The target is a beta-ketoacyl synthase-like N-terminal domain-containing protein from Aureispira.

Target sequence: MKETATRYSYCEIKAEQIILNGDLVFEQKELGFAKFIKGAYKHFELSYPKFHKMDRLCKLAFVTANLLLQDGALDAYAPEEIGVVMANANSTLYTDTKHTDSIKDRVDYYPSPAVFVYTLPNIMVGEICIKYNIKGESVFFVSNEFDQDLLIEYSQDMLESGNAKVCLTGWVDYTESGYHAILYLIK

Starting minibinder: GLLERVERSIQEVIEEAKKSDDSYEVLEKHQPLFEKFAKEAGSLAELLAVMQMFNAGQKRIVEIFQEKQ

All structures and outcomes described here are computational predictions, not measurements.

## Variant 1

When the binder mutation G42->N is introduced, the predicted complex is about as tight as with the starting design. G42 lies in a loop and only grazes target R106, and asparagine finds no lasting partner, so the position appears peripheral. The starting design remains the template, the best design so far, against which each variant is compared.

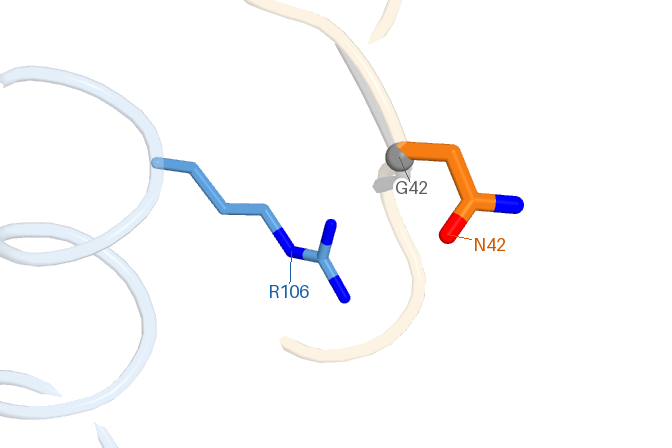
G42->N near target R106, with the old binder superposed on the new pose, the old side chain gray, the new one orange and the target blue. The close-ups each come from a single predicted structure, whose polar contacts are dashed; the description keeps to bonds found in a majority of the models.

## Variant 2

E28->Q + K39->A + L44->E + Q58->H is predicted to favor complex formation. In binder helix 2, position 28 brushes target I123 before and after, while position 39 trades a faint contact with target D96 for a backbone hydrogen bond to R106. In helix 3, E44 rests against target Y110 and hydrogen-bonds to it, where leucine only skimmed I103 and R106. H58 keeps glutamine's packing against target P121 and N122 but loses its hydrogen bond to the N122 backbone. Binder F34 also loses contact with P121.

The new polar contacts may help, as may a flat ring beside proline, but no mutation can be credited individually. All four enter the template.

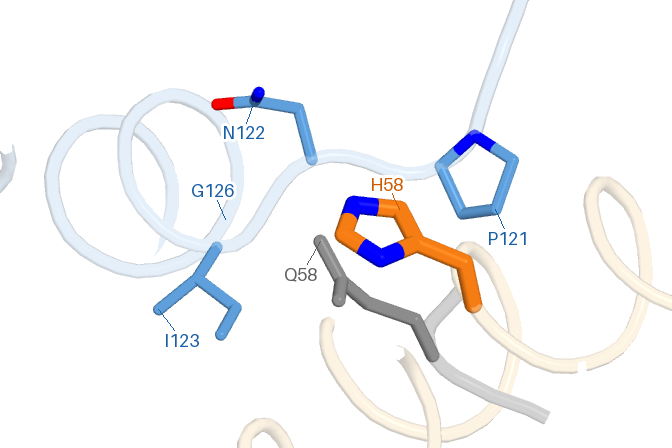
Q58->H with target P121, N122, I123 and G126.

## Variant 3

With Q31->S + E35->H + A38->W + H58->N present, the binder's hold is expected to loosen. In helix 2, Q31 and E35 both hydrogen-bond to target T92, and Q31 also reaches the P121 backbone. These bonds disappear: S31 bonds to target D96 instead, and H35 lies against D96, H99 and I103, removing a close pairing of negative charges with D96. W38 extends alanine's contact with target I103 to R106, Y110 and F116, while N58 keeps P121 but loses N122.

The added aromatic surface seemingly fails to offset the losses, although their separate costs are unknown. The template is kept.

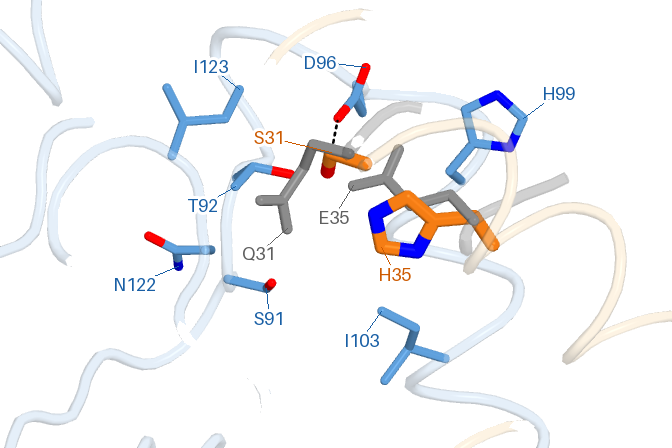
E35->H and Q31->S with target T92, D96, H99, I103 and I123.

## Variant 4

For the binder carrying Y24->N, predicted association is disfavored relative to the template. Y24, in helix 2, nestles among target K53, M54, C58, I123 and E127 and hydrogen-bonds to the D55 backbone. Asparagine retains the M54 contact and hydrogen-bonds to E127, but the rest is lost and the binder shifts. A small amide probably cannot replace a ring that fills this largely nonpolar site while holding a hydroxyl at its far end. Y24 stays.

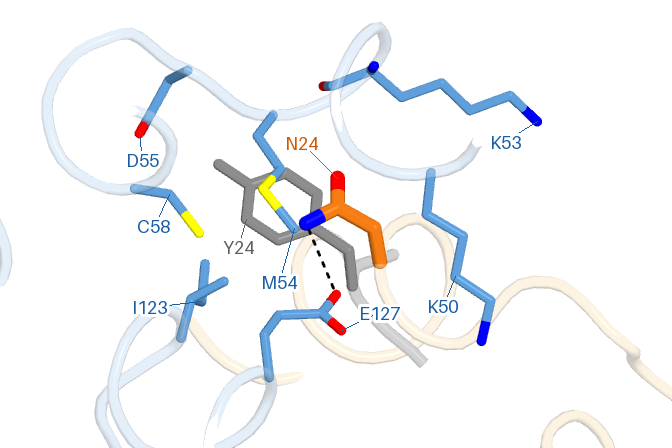
Y24->N with target K53, M54, D55, C58, I123 and E127.

## Variant 5

Q28->V is a probable wash in the model. Valine, like glutamine and the original glutamate, makes only glancing contact with target I123. This helix 2 position seems too far toward the rim for a small hydrophobic group to matter, and Q28 is retained.

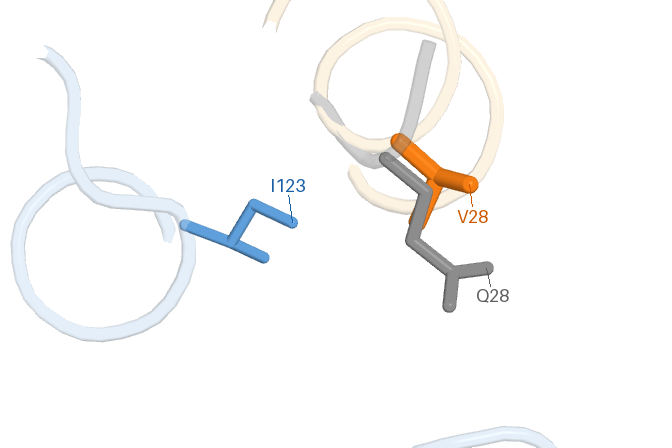
Q28->V beside target I123.

## Variant 6

When H58->D is introduced, the modelled complex is weaker. Aspartate contacts and hydrogen-bonds to target N122 but no longer reaches P121. Glutamine and histidine both span these residues, whereas aspartate, like the asparagine of variant 3, touches only one. Reach therefore seems more valuable than a hydrogen bond here, and placing a charge in the interface may add a cost. The template keeps H58.

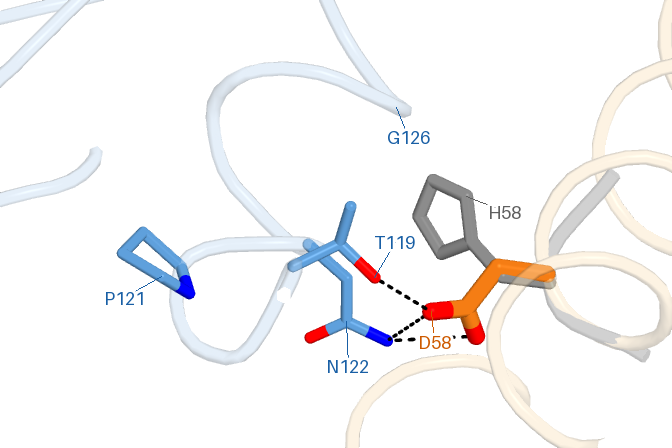
H58->D with target T119, P121, N122 and G126.

## Variant 7

A38->L + L48->W + Q66->E + Q69->A is predicted to disfavor complex formation. L38 gives up alanine's contact with target I103 and only brushes H99, while W48, in helix 3, gains a contact with Y118 that leucine lacks. Near the binder's C terminus, E66 touches target I130, N133 and K135 and keeps a hydrogen bond to the I134 backbone, but loses glutamine's bond to the C129 backbone. A69 loses both the packing and the backbone hydrogen bond that Q69 makes with target I130.

Glutamine can donate hydrogen bonds to backbone carbonyls, which charged glutamate and alanine cannot do with their side chains. This plausibly contributes, though the mutations are not separated. None is adopted.

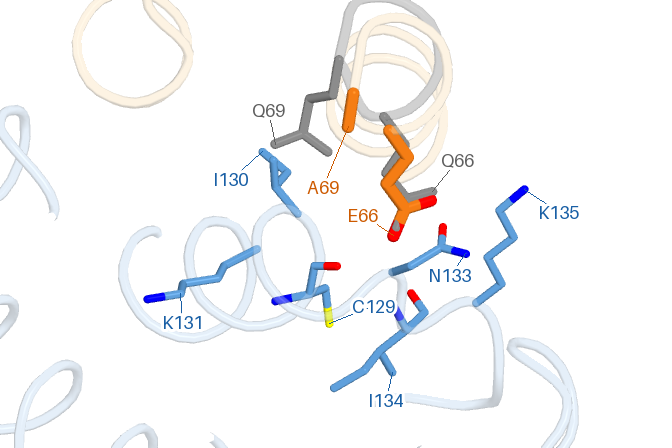
Q66->E and Q69->A with target C129, I130, N133, I134 and K135.

## Variant 8

With Q66->N present, the predicted hold on the target loosens sharply. At the end of helix 3, Q66 hydrogen-bonds to the backbone of target C129 and I134 and lies along K135. Asparagine loses all of this and touches only N133. It carries the same amide on a chain one methylene shorter, so the site appears to demand exact reach as well as suitable chemistry. Q66 is preserved.

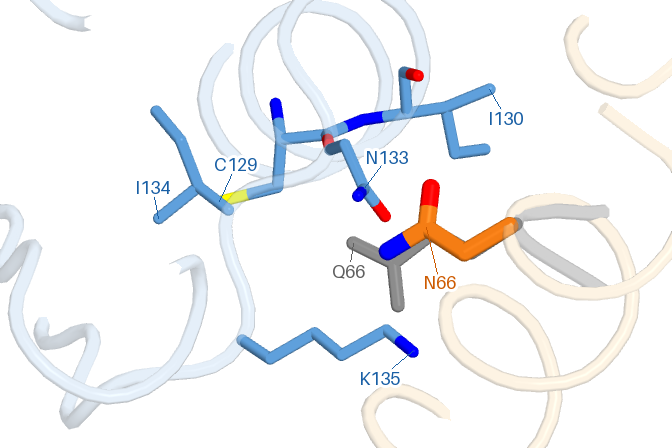
Q66->N with target C129, I130, N133, I134 and K135.

## Variant 9

For the binder carrying A39->G, computed association is on par with the template. The backbone hydrogen bond from position 39 to target R106 disappears, suggesting that this contact, acquired in variant 2, contributes little. A39 remains.

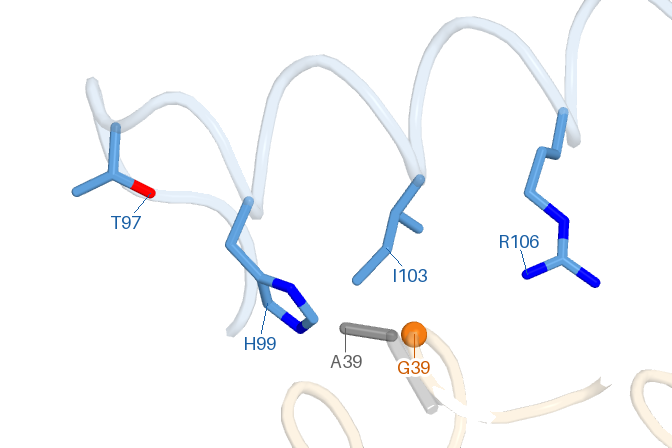
A39->G with target T97, H99, I103 and R106.

## Variant 10

P32->A is a probable improvement by prediction. Neither residue makes a persistent contact with the target, so the contacts do not explain the gain. Proline lacks a backbone amide hydrogen and disrupts helices, whereas alanine favors them. The mutation may therefore regularize helix 2, which presents Y24, L27 and Q31 to the target. A32 joins the template.

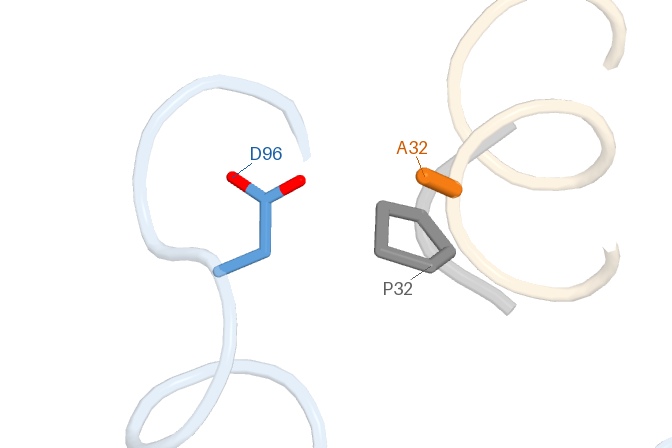
P32->A near target D96.

## Variant 11

When Q31->S + E35->M + F65->R + Q66->Y is introduced, the predicted complex is much weaker. S31 preserves the contact with target I123, and position 35 moves from T92 to H99, T100 and I103. R65, in helix 3, still meets target I130 but brings a positive charge close to K50. Y66 loses glutamine's backbone hydrogen bonds and touches only N133, as N66 did. Elsewhere, some contacts are gained, but binder M51 and N55 lose their packing with target L120, and V62 with G126.

Variant 8 suggests that losing Q66 could suffice for a drop this large, with charge repulsion possibly adding to it. The template is unchanged.

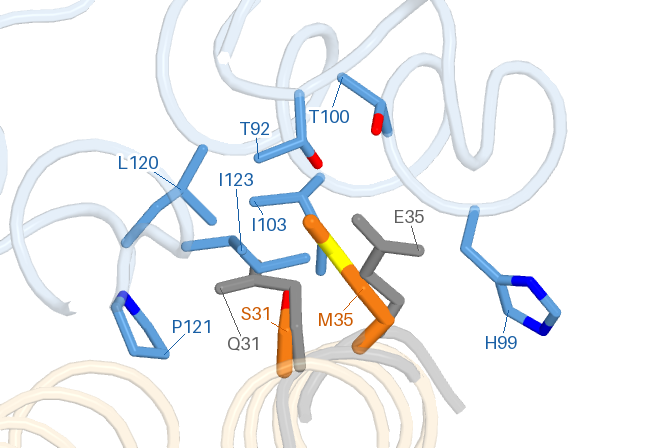
E35->M and Q31->S with target T92, H99, T100, I103 and I123.

## Variant 12

H30->L likely leaves predicted complex formation unaffected. H30, in helix 2, only skims target P121, and leucine makes no sustained contact. Binder H58 gains a hydrogen bond to the target N122 backbone without evident benefit. Position 30 appears marginal, and histidine is kept.

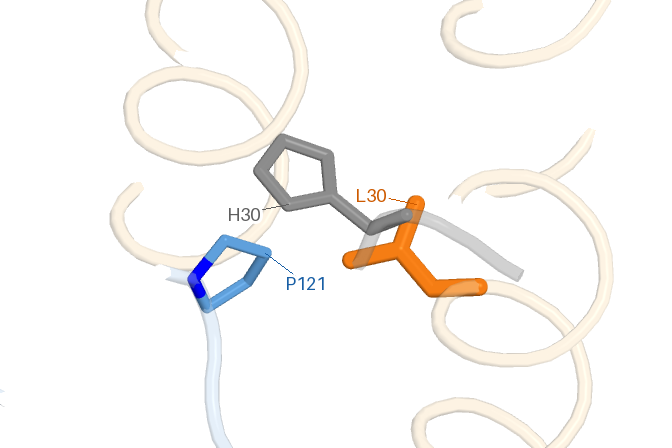
H30->L beside target P121.

## Variant 13

With D22->Y + Q31->R + L47->N + Q69->H present, the binder's hold is expected to slacken. D22, in the loop before helix 2, forms a salt bridge with target K53. Tyrosine instead leans against K50, and neighboring binder S23 loses its hydrogen bond to that lysine. R31 adds contacts with target T92 and P121, including a hydrogen bond to the P121 backbone. Position 47 is disengaged both before and after. H69 still touches target I130 but no longer bonds to its backbone.

Lost polar contacts at both ends of the interface may outweigh the gains at position 31, although no single cause is established. The template stands.

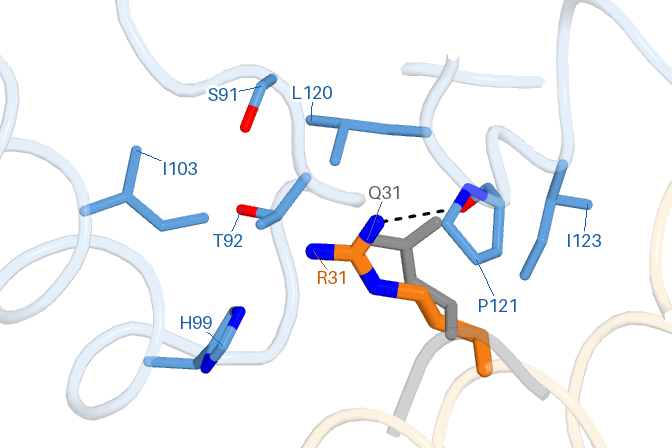
Q31->R with target T92, L120, P121 and I123.

## Variant 14

For the binder carrying F34->V, modelled association roughly matches the template. The F34 ring, in helix 2, covers target L120 and P121, while valine only grazes P121. Despite its hydrophobic fit, the ring seems dispensable, perhaps because binder M51, N55 and H58 also cover this patch. F34 is retained.

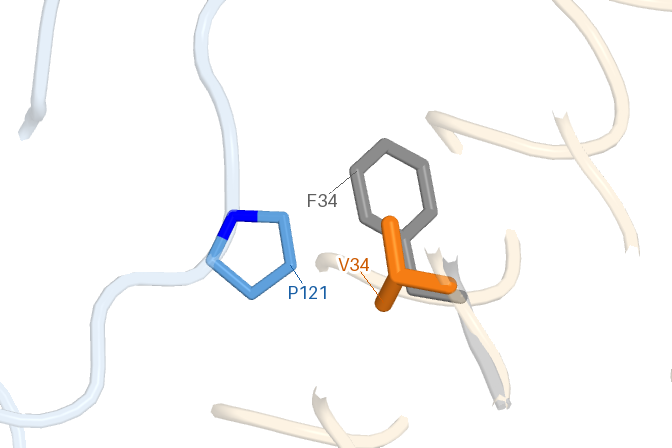
F34->V beside target P121, with the old binder superposed on the new pose.

## Variant 15

L27->Y + A41->Q + E44->V + L47->F is predicted to be a severe impairment. The variant has no reliable placement on the target, so its contacts cannot be interpreted. In the template, positions 41, 44 and 47 make no stable contact, whereas L27 in helix 2 fits against target I123, G126 and E127. Tyrosine may be too bulky for that space, but the other mutations could also disturb the binder's fold. None is carried forward.

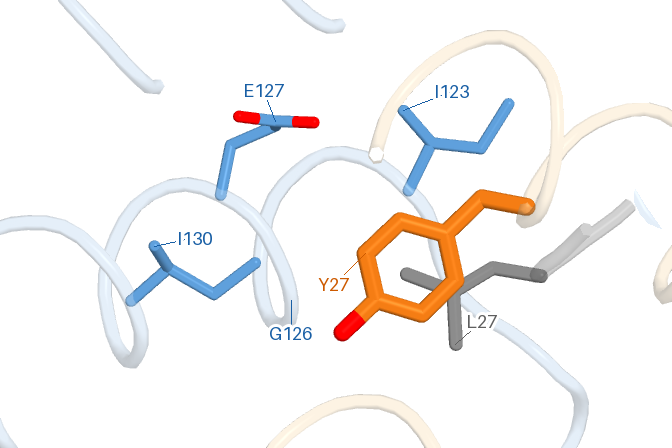
L27->Y with target I123, G126, E127 and I130.

## Final design

The best design is variant 10, which carries E28->Q + P32->A + K39->A + L44->E + Q58->H. Its interface is modelled with confidence, and it is predicted to bind better than the starting design.

Final sequence: GLLERVERSIQEVIEEAKKSDDSYEVLQKHQALFEKFAAEAGSEAELLAVMQMFNAGHKRIVEIFQEKQ

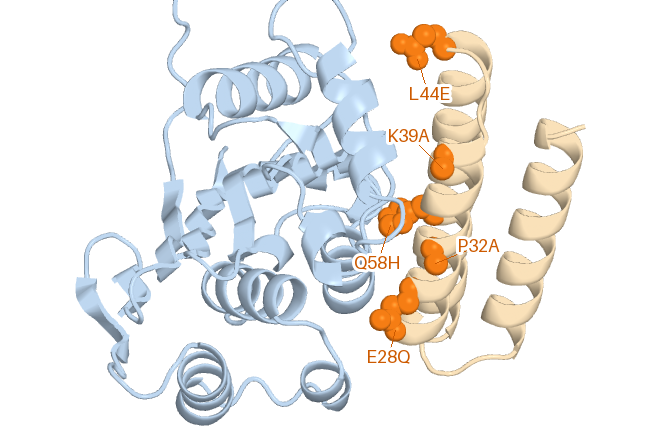
The final complex, with the target pale blue, the binder pale orange and side chains that differ from the start as orange spheres.

The predictions favor a binder that covers the target surface from L120 to I130 and anchors itself at both ends. Single mutations give the clearest support to a large aromatic residue at binder position 24, a side chain at 58 that spans target P121 and N122, and glutamine at 66 to reach the C129 and I134 backbone. A helix-forming residue is preferred over proline at 32.

Evidence from combined mutations is less certain, but favors keeping an acidic residue at 22 opposite target K53, leucine at 27, an uncharged hydrophobic residue at 65 against I130, and glutamine at 69. Binder S23, M51, N55 and V62 also line the interface but are not varied. Positions 28, 30, 34, 39 and 42 tolerate the single substitutions tried. The predictions chiefly argue against shortening the side chains at 24, 58 and 66, or giving up well-placed polar anchors for extra contact elsewhere.